Biochemist: The target is an archaeal sulfopyruvate decarboxylase: MKRVDILRVVLRVAVETKGFIISNIGFTSRELYHIGDRDANFYMLGSMGMCGSIALGLAVSLPAKKIIAIEGDGSILMNLGSLATAANIAPANLTILIVDNEAHSSTGFQPTFTAGVTDLAAVAEGAGIKDVATVHDVNELESKLSDALRSDNLTLIVAKSEKSWEDVPVIDLDPVKIKNRFISALRADSEE

The starting binder is a nanobody: QVQLQESGGGLVQAGGSLRLSCAASGSISLINEMGWYRQAPGKQRELLASITINGPIYYADSVKDRFTISRDNAKNTVYLQINSLKPEDTAVYYCNSLIFLPSGTAAAYWGQGTQVTVSS

Predicted starting complex, target first:
Amino acid sequence: MKRVDILRVVLRVAVETKGFIISNIGFTSRELYHIGDRDANFYMLGSMGMCGSIALGLAVSLPAKKIIAIEGDGSILMNLGSLATAANIAPANLTILIVDNEAHSSTGFQPTFTAGVTDLAAVAEGAGIKDVATVHDVNELESKLSDALRSDNLTLIVAKSEKSWEDVPVIDLDPVKIKNRFISALRADSEE
Amino acid sequence: QVQLQESGGGLVQAGGSLRLSCAASGSISLINEMGWYRQAPGKQRELLASITINGPIYYADSVKDRFTISRDNAKNTVYLQINSLKPEDTAVYYCNSLIFLPSGTAAAYWGQGTQVTVSS
């Protein structure tokens, strides 16, 4: 799968389920912004490896909201301990999606350990996450992600991606505006 | 109120072609994405093709060389040209769109579906 096709599925499912997206630094956020920006998208502009931790905090604080974290394999490998934390808290409203292209796409496609011997789905299971899946195509992803957003379980999905990116501009949006509109969107959605 | 209206389905012989259309109408600020799904009896719905206003076109591997998606922005309409049809392509074909409303919210909309039947 191309990362842009993964991100389109995530955006569609998030809109259909009223989900909130926390998106990893770099090309993931730049591509998501280009594909379809909305107030319920939060783009990480720094702190590689923190996307899942921020999403976890939101899921705990806002149990009625559906939270989707989009991580890269390189980012999650920098903070594997976050998987153990997520597994032990197990918020029912969190879905973690790892875009695994076996490279650090935000740093020019340097190989990650998943190009070698590291299996992130196996690590997540070993950390205690009970609902883990690996998907290789868009229809598998849409099915698994839709099921995760309808379930009452923490779910982690590893989406196998090609080593590619779209030539998209950097996000031309004030980080303070990104934060403020996201907070406003979290508060305004009162339908459950 | 936003509505999606599909047309162009029908009965066709194997090897034939159809052109499906989906027109979006109503109070729309922006059509972000339009796409085509199908669902055959007893099978799960599958995404076939999609086109965004700003991004590349997606095709499922099962249809990549036979189906072509296109968009007429002036008419808020997406087309799916379906060529070299096989009996296995028999399904209900659904249009889906991700649309931004004037209120600033985004929503996903589905058409009612159009039947495509491919005879041998």

Where does it sit?

Structural biologist: Against the target helix carrying Arg8, Leu11, Arg12, Val15 and Glu16, flanked by the stretches around His34 and Glu142. Numbering is sequential along each chain, with no antibody scheme. All structures and binding changes here are computed, not measured.

Biochemist: Does N54L, in CDR2, improve the fit?

Structural biologist: No, predicted binding worsens. Asn54 hydrogen-bonds to target His34 and rests against it. Leucine lacks the polar amide, which may matter, but this candidate has no reliable placement to inspect.

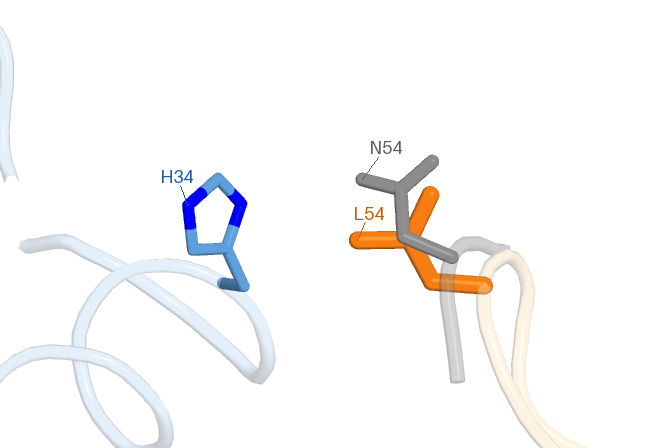
N54L beside target His34, with the old side chain gray, the new one orange and target residues blue. These views use one predicted model apiece and draw its polar contacts as dashes; the text goes by what most predictions agree on, which may be fewer bonds.

Biochemist: Would A108K, in CDR3, be worth keeping?

Structural biologist: No, predicted binding declines. Ala108 lies against target Glu16. Lysine could in principle pair with that acid, but the binding geometry becomes uncertain, perhaps because a long side chain lacks room.

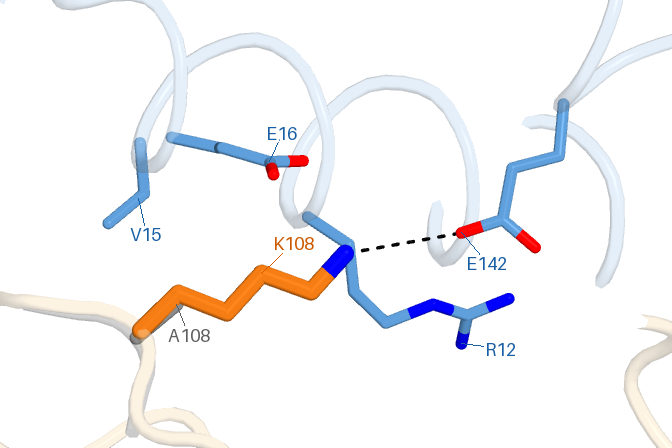
A108K with target Arg12, Val15, Glu16 and Glu142.

Biochemist: After P56S, in CDR2, does the binder attach better?

Structural biologist: No, it is predicted to attach about as before. Pro56 has packing and a backbone hydrogen bond with target Arg8, which serine only grazes. Binder Asn54 also stops resting on target His34, so these contacts seem dispensable. The start remains the running best.

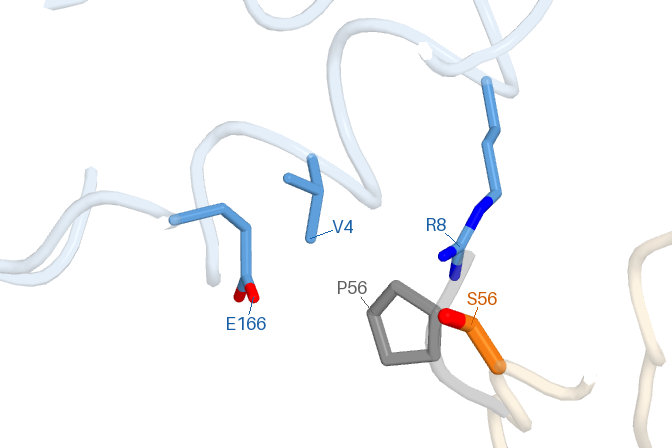
P56S with target Val4, Arg8 and Glu166.

Biochemist: Does S50Q, also in CDR2, improve complementarity?

Structural biologist: No, modelled binding worsens. Ser50 just brushes target Arg8, and with glutamine no dependable arrangement emerges. The longer side chain may crowd that arginine.

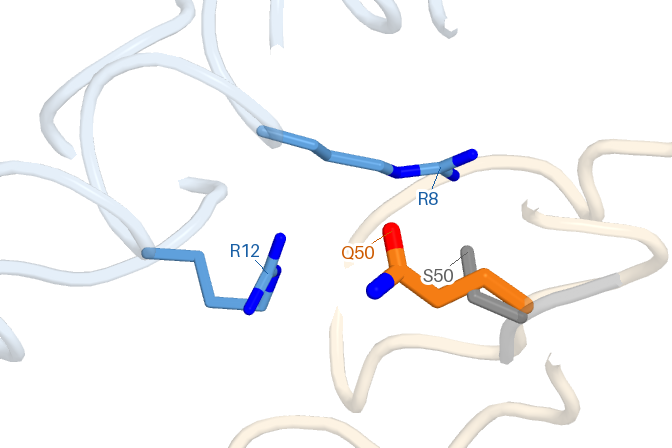
S50Q with target Arg8 and Arg12.

Biochemist: Is P102R, in CDR3, worth adopting?

Structural biologist: Yes, predicted binding improves, and this becomes the running best. Neither proline nor arginine touches the target consistently, so the contacts don't explain the gain.

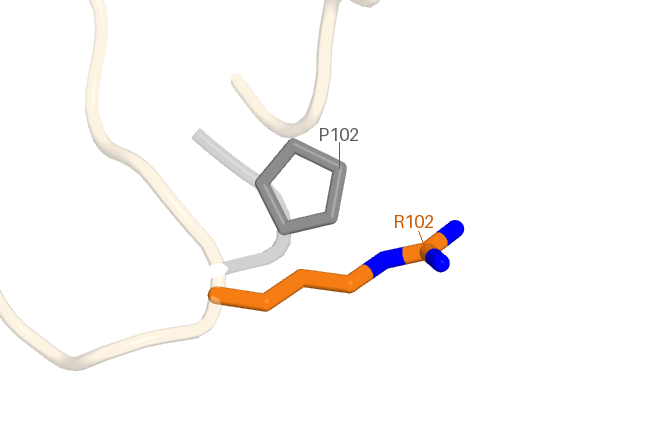
P102R, with no target residue close enough to draw.

Biochemist: With E33R added in CDR1, does it hold on better?

Structural biologist: No, it is predicted to hold far less well. Glu33 forms a salt bridge with target Arg12. Reversing the charge probably turns attraction into repulsion, and the binder has no convincing placement.

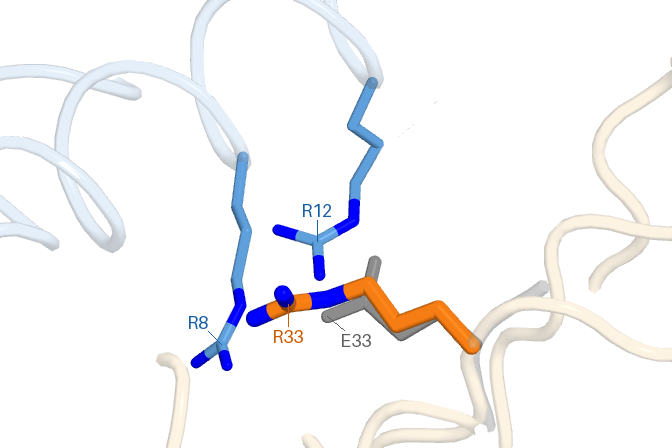
E33R laid onto the earlier design's pose, with target Arg8 and Arg12.

Biochemist: Does A107S, in CDR3, improve the interface?

Structural biologist: No, computed binding is essentially unchanged, so alanine stays. Both residues merely skim target Val15, and the added hydroxyl finds no partner.

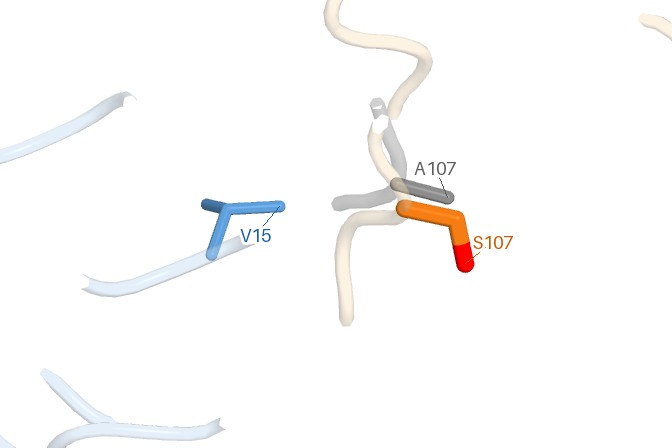
A107S beside target Val15.

Biochemist: Would P56L be worth keeping?

Structural biologist: Yes, predicted binding improves greatly, and it joins P102R in the running best. Proline's backbone hydrogen bond to target Arg8 gives way to light contacts with target Val4, Arg8 and Glu166. Binder Asn54 lets go of target His34, while binder Ser50 gains a backbone hydrogen bond to Arg8 and binder Phe100 settles against target Leu11 and Arg38. The benefit may come from this wider adjustment.

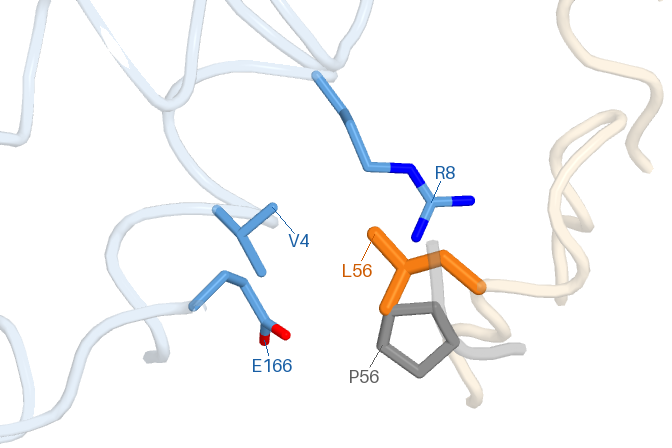
P56L with target Val4, Arg8 and Glu166.

Biochemist: After E33Q, does the binder attach better?

Structural biologist: No, predicted attachment is much weaker. In the running best, Glu33 now pairs with target Arg8. Neutral glutamine only brushes target Arg8, Leu11 and Ile35. Binder Ser50 and Phe100 lose their new contacts, though Asn54 regains its hydrogen bond. Since glutamine is about glutamate's size, charge seems to be what matters.

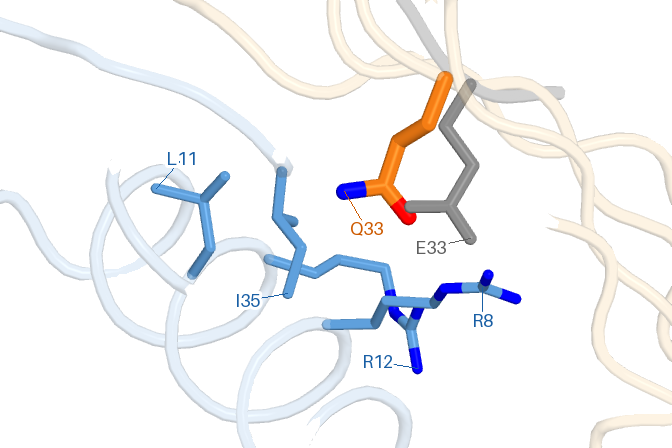
E33Q with target Arg8, Leu11, Arg12 and Ile35.

Biochemist: Does A106Q, in CDR3, give a better fit?

Structural biologist: No, modelled binding worsens. Either residue rests on target Val15, but binder Phe100 loses its packing against target Leu11, Gly36 and Asp37. The larger glutamine may displace that ring.

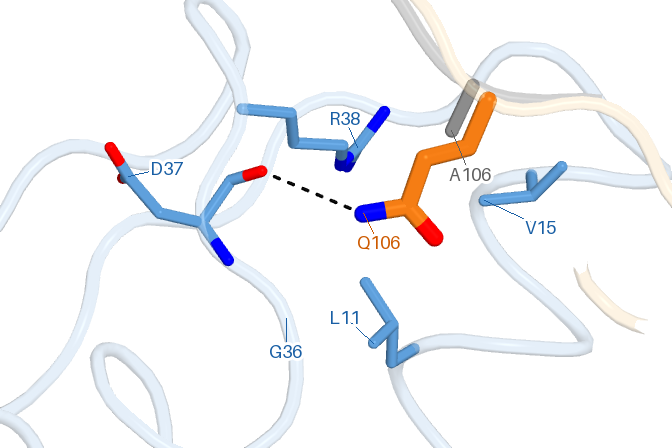
A106Q with target Leu11, Val15, Gly36, Asp37 and Arg38.

Biochemist: Is E33D a substitution worth keeping?

Structural biologist: Yes, predicted binding improves, and it enters the running best. Aspartate preserves the salt bridge with target Arg8, while binder Leu98 gains packing against target Arg12. A shorter acid may let the surfaces sit closer.

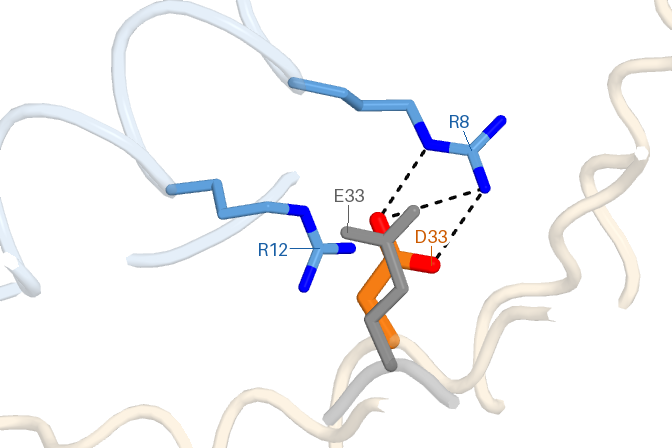
E33D with target Arg8 and Arg12.

Biochemist: With N32L, in CDR1, is attachment stronger?

Structural biologist: No, it is predicted to be far weaker. Asn32 only grazes target Ile35 and Gly36, yet leucine leaves the binder without a trustworthy placement. Such light contacts don't explain so large a loss, though asparagine may support the CDR's shape.

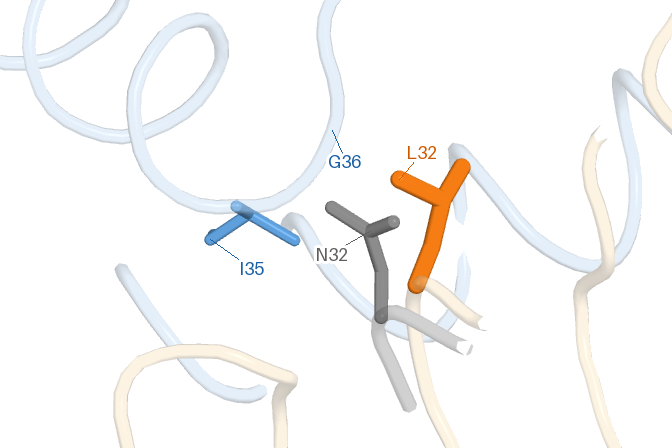
N32L with target Ile35 and Gly36.

Biochemist: Does A107D improve complementarity?

Structural biologist: No, computed binding hardly moves, and alanine stays again. Aspartate skims target Val15 just as alanine and serine do, suggesting a peripheral position.

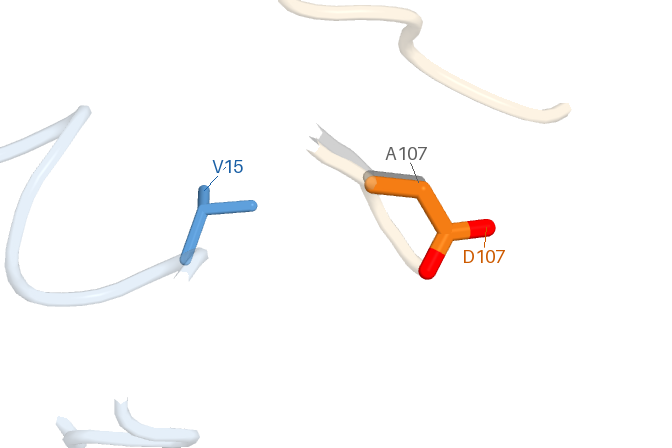
A107D beside target Val15.

Biochemist: Would F100L, in CDR3, be worth adopting?

Structural biologist: No, predicted binding falls sharply. Phe100 spreads across target Leu11, Gly36, Asp37 and Arg38, whereas leucine scarcely reaches Asp37. Binder Leu56 gains a backbone hydrogen bond to target Arg8, but that apparently cannot replace the ring's broad, flat surface.

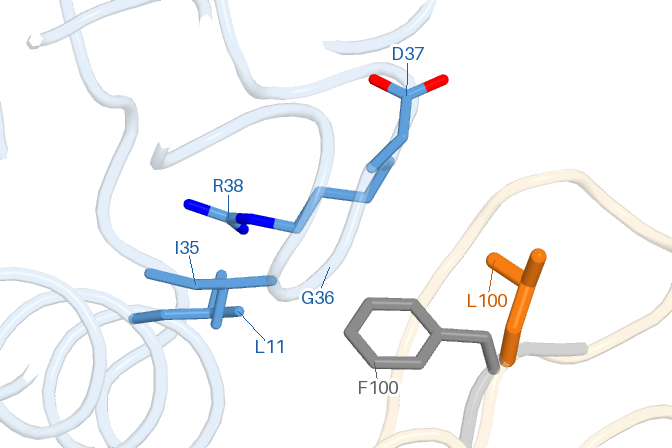
F100L with target Leu11, Ile35, Gly36, Asp37 and Arg38.

Biochemist: After L98F, also in CDR3, does the binder attach better?

Structural biologist: No, it is expected to attach far less well. Leu98 nestles among target Leu11, Arg12 and Val15, and with phenylalanine no clear binding arrangement emerges. The rigid ring is probably too bulky for that spot on the helix.

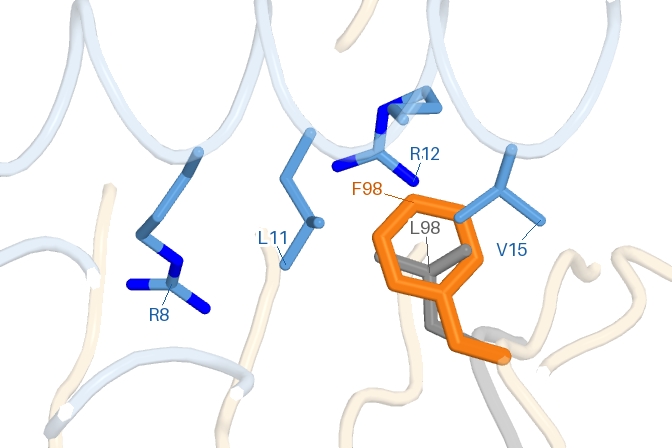
L98F with target Arg8, Leu11, Arg12 and Val15.

Biochemist: Which candidate is best overall?

Structural biologist: E33D/P56L/P102R, predicted to bind far better than the start, with a confidently modelled interface: QVQLQESGGGLVQAGGSLRLSCAASGSISLINDMGWYRQAPGKQRELLASITINGLIYYADSVKDRFTISRDNAKNTVYLQINSLKPEDTAVYYCNSLIFLRSGTAAAYWGQGTQVTVSS

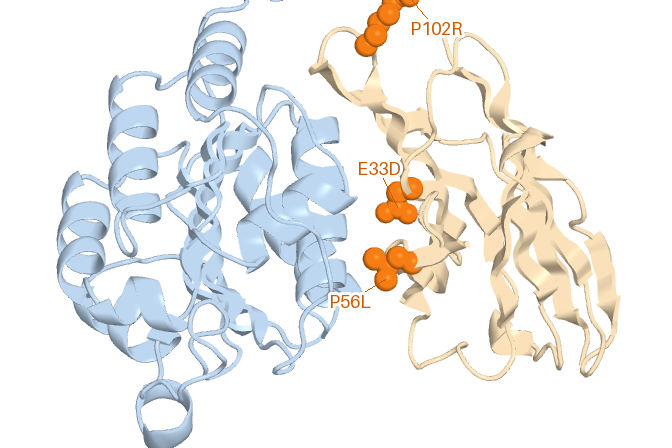
The final complex, target pale blue and binder pale orange, with the E33D/P56L/P102R side chains as orange spheres.

Biochemist: What does this target want from a binder?

Structural biologist: The predictions favor an acid at binder position 33, preferably aspartate, facing target Arg8 and Arg12. They favor hydrophobic side chains matched to their space: leucine at 98 against the helix, and phenylalanine at 100 spanning target Leu11 and the Gly36 to Arg38 loop. Leucine at 56 and arginine at 102 also help, the latter for no visible reason.

The binder's framework adds hydrogen bonds, from Tyr37 to target Arg12 and Glu142, from the Leu47 backbone to target Asn139, and from Trp110 to target Glu16, though no substitution tests them.

Elsewhere in the binder, the predictions favor keeping the small Ser50, Ala106 and Ala108, and asparagine over leucine at 32 and 54, while 107 tolerates serine or aspartate. They weigh most heavily against neutralizing or reversing the charge at 33, placing leucine at 32 or 100, and enlarging Leu98 to phenylalanine.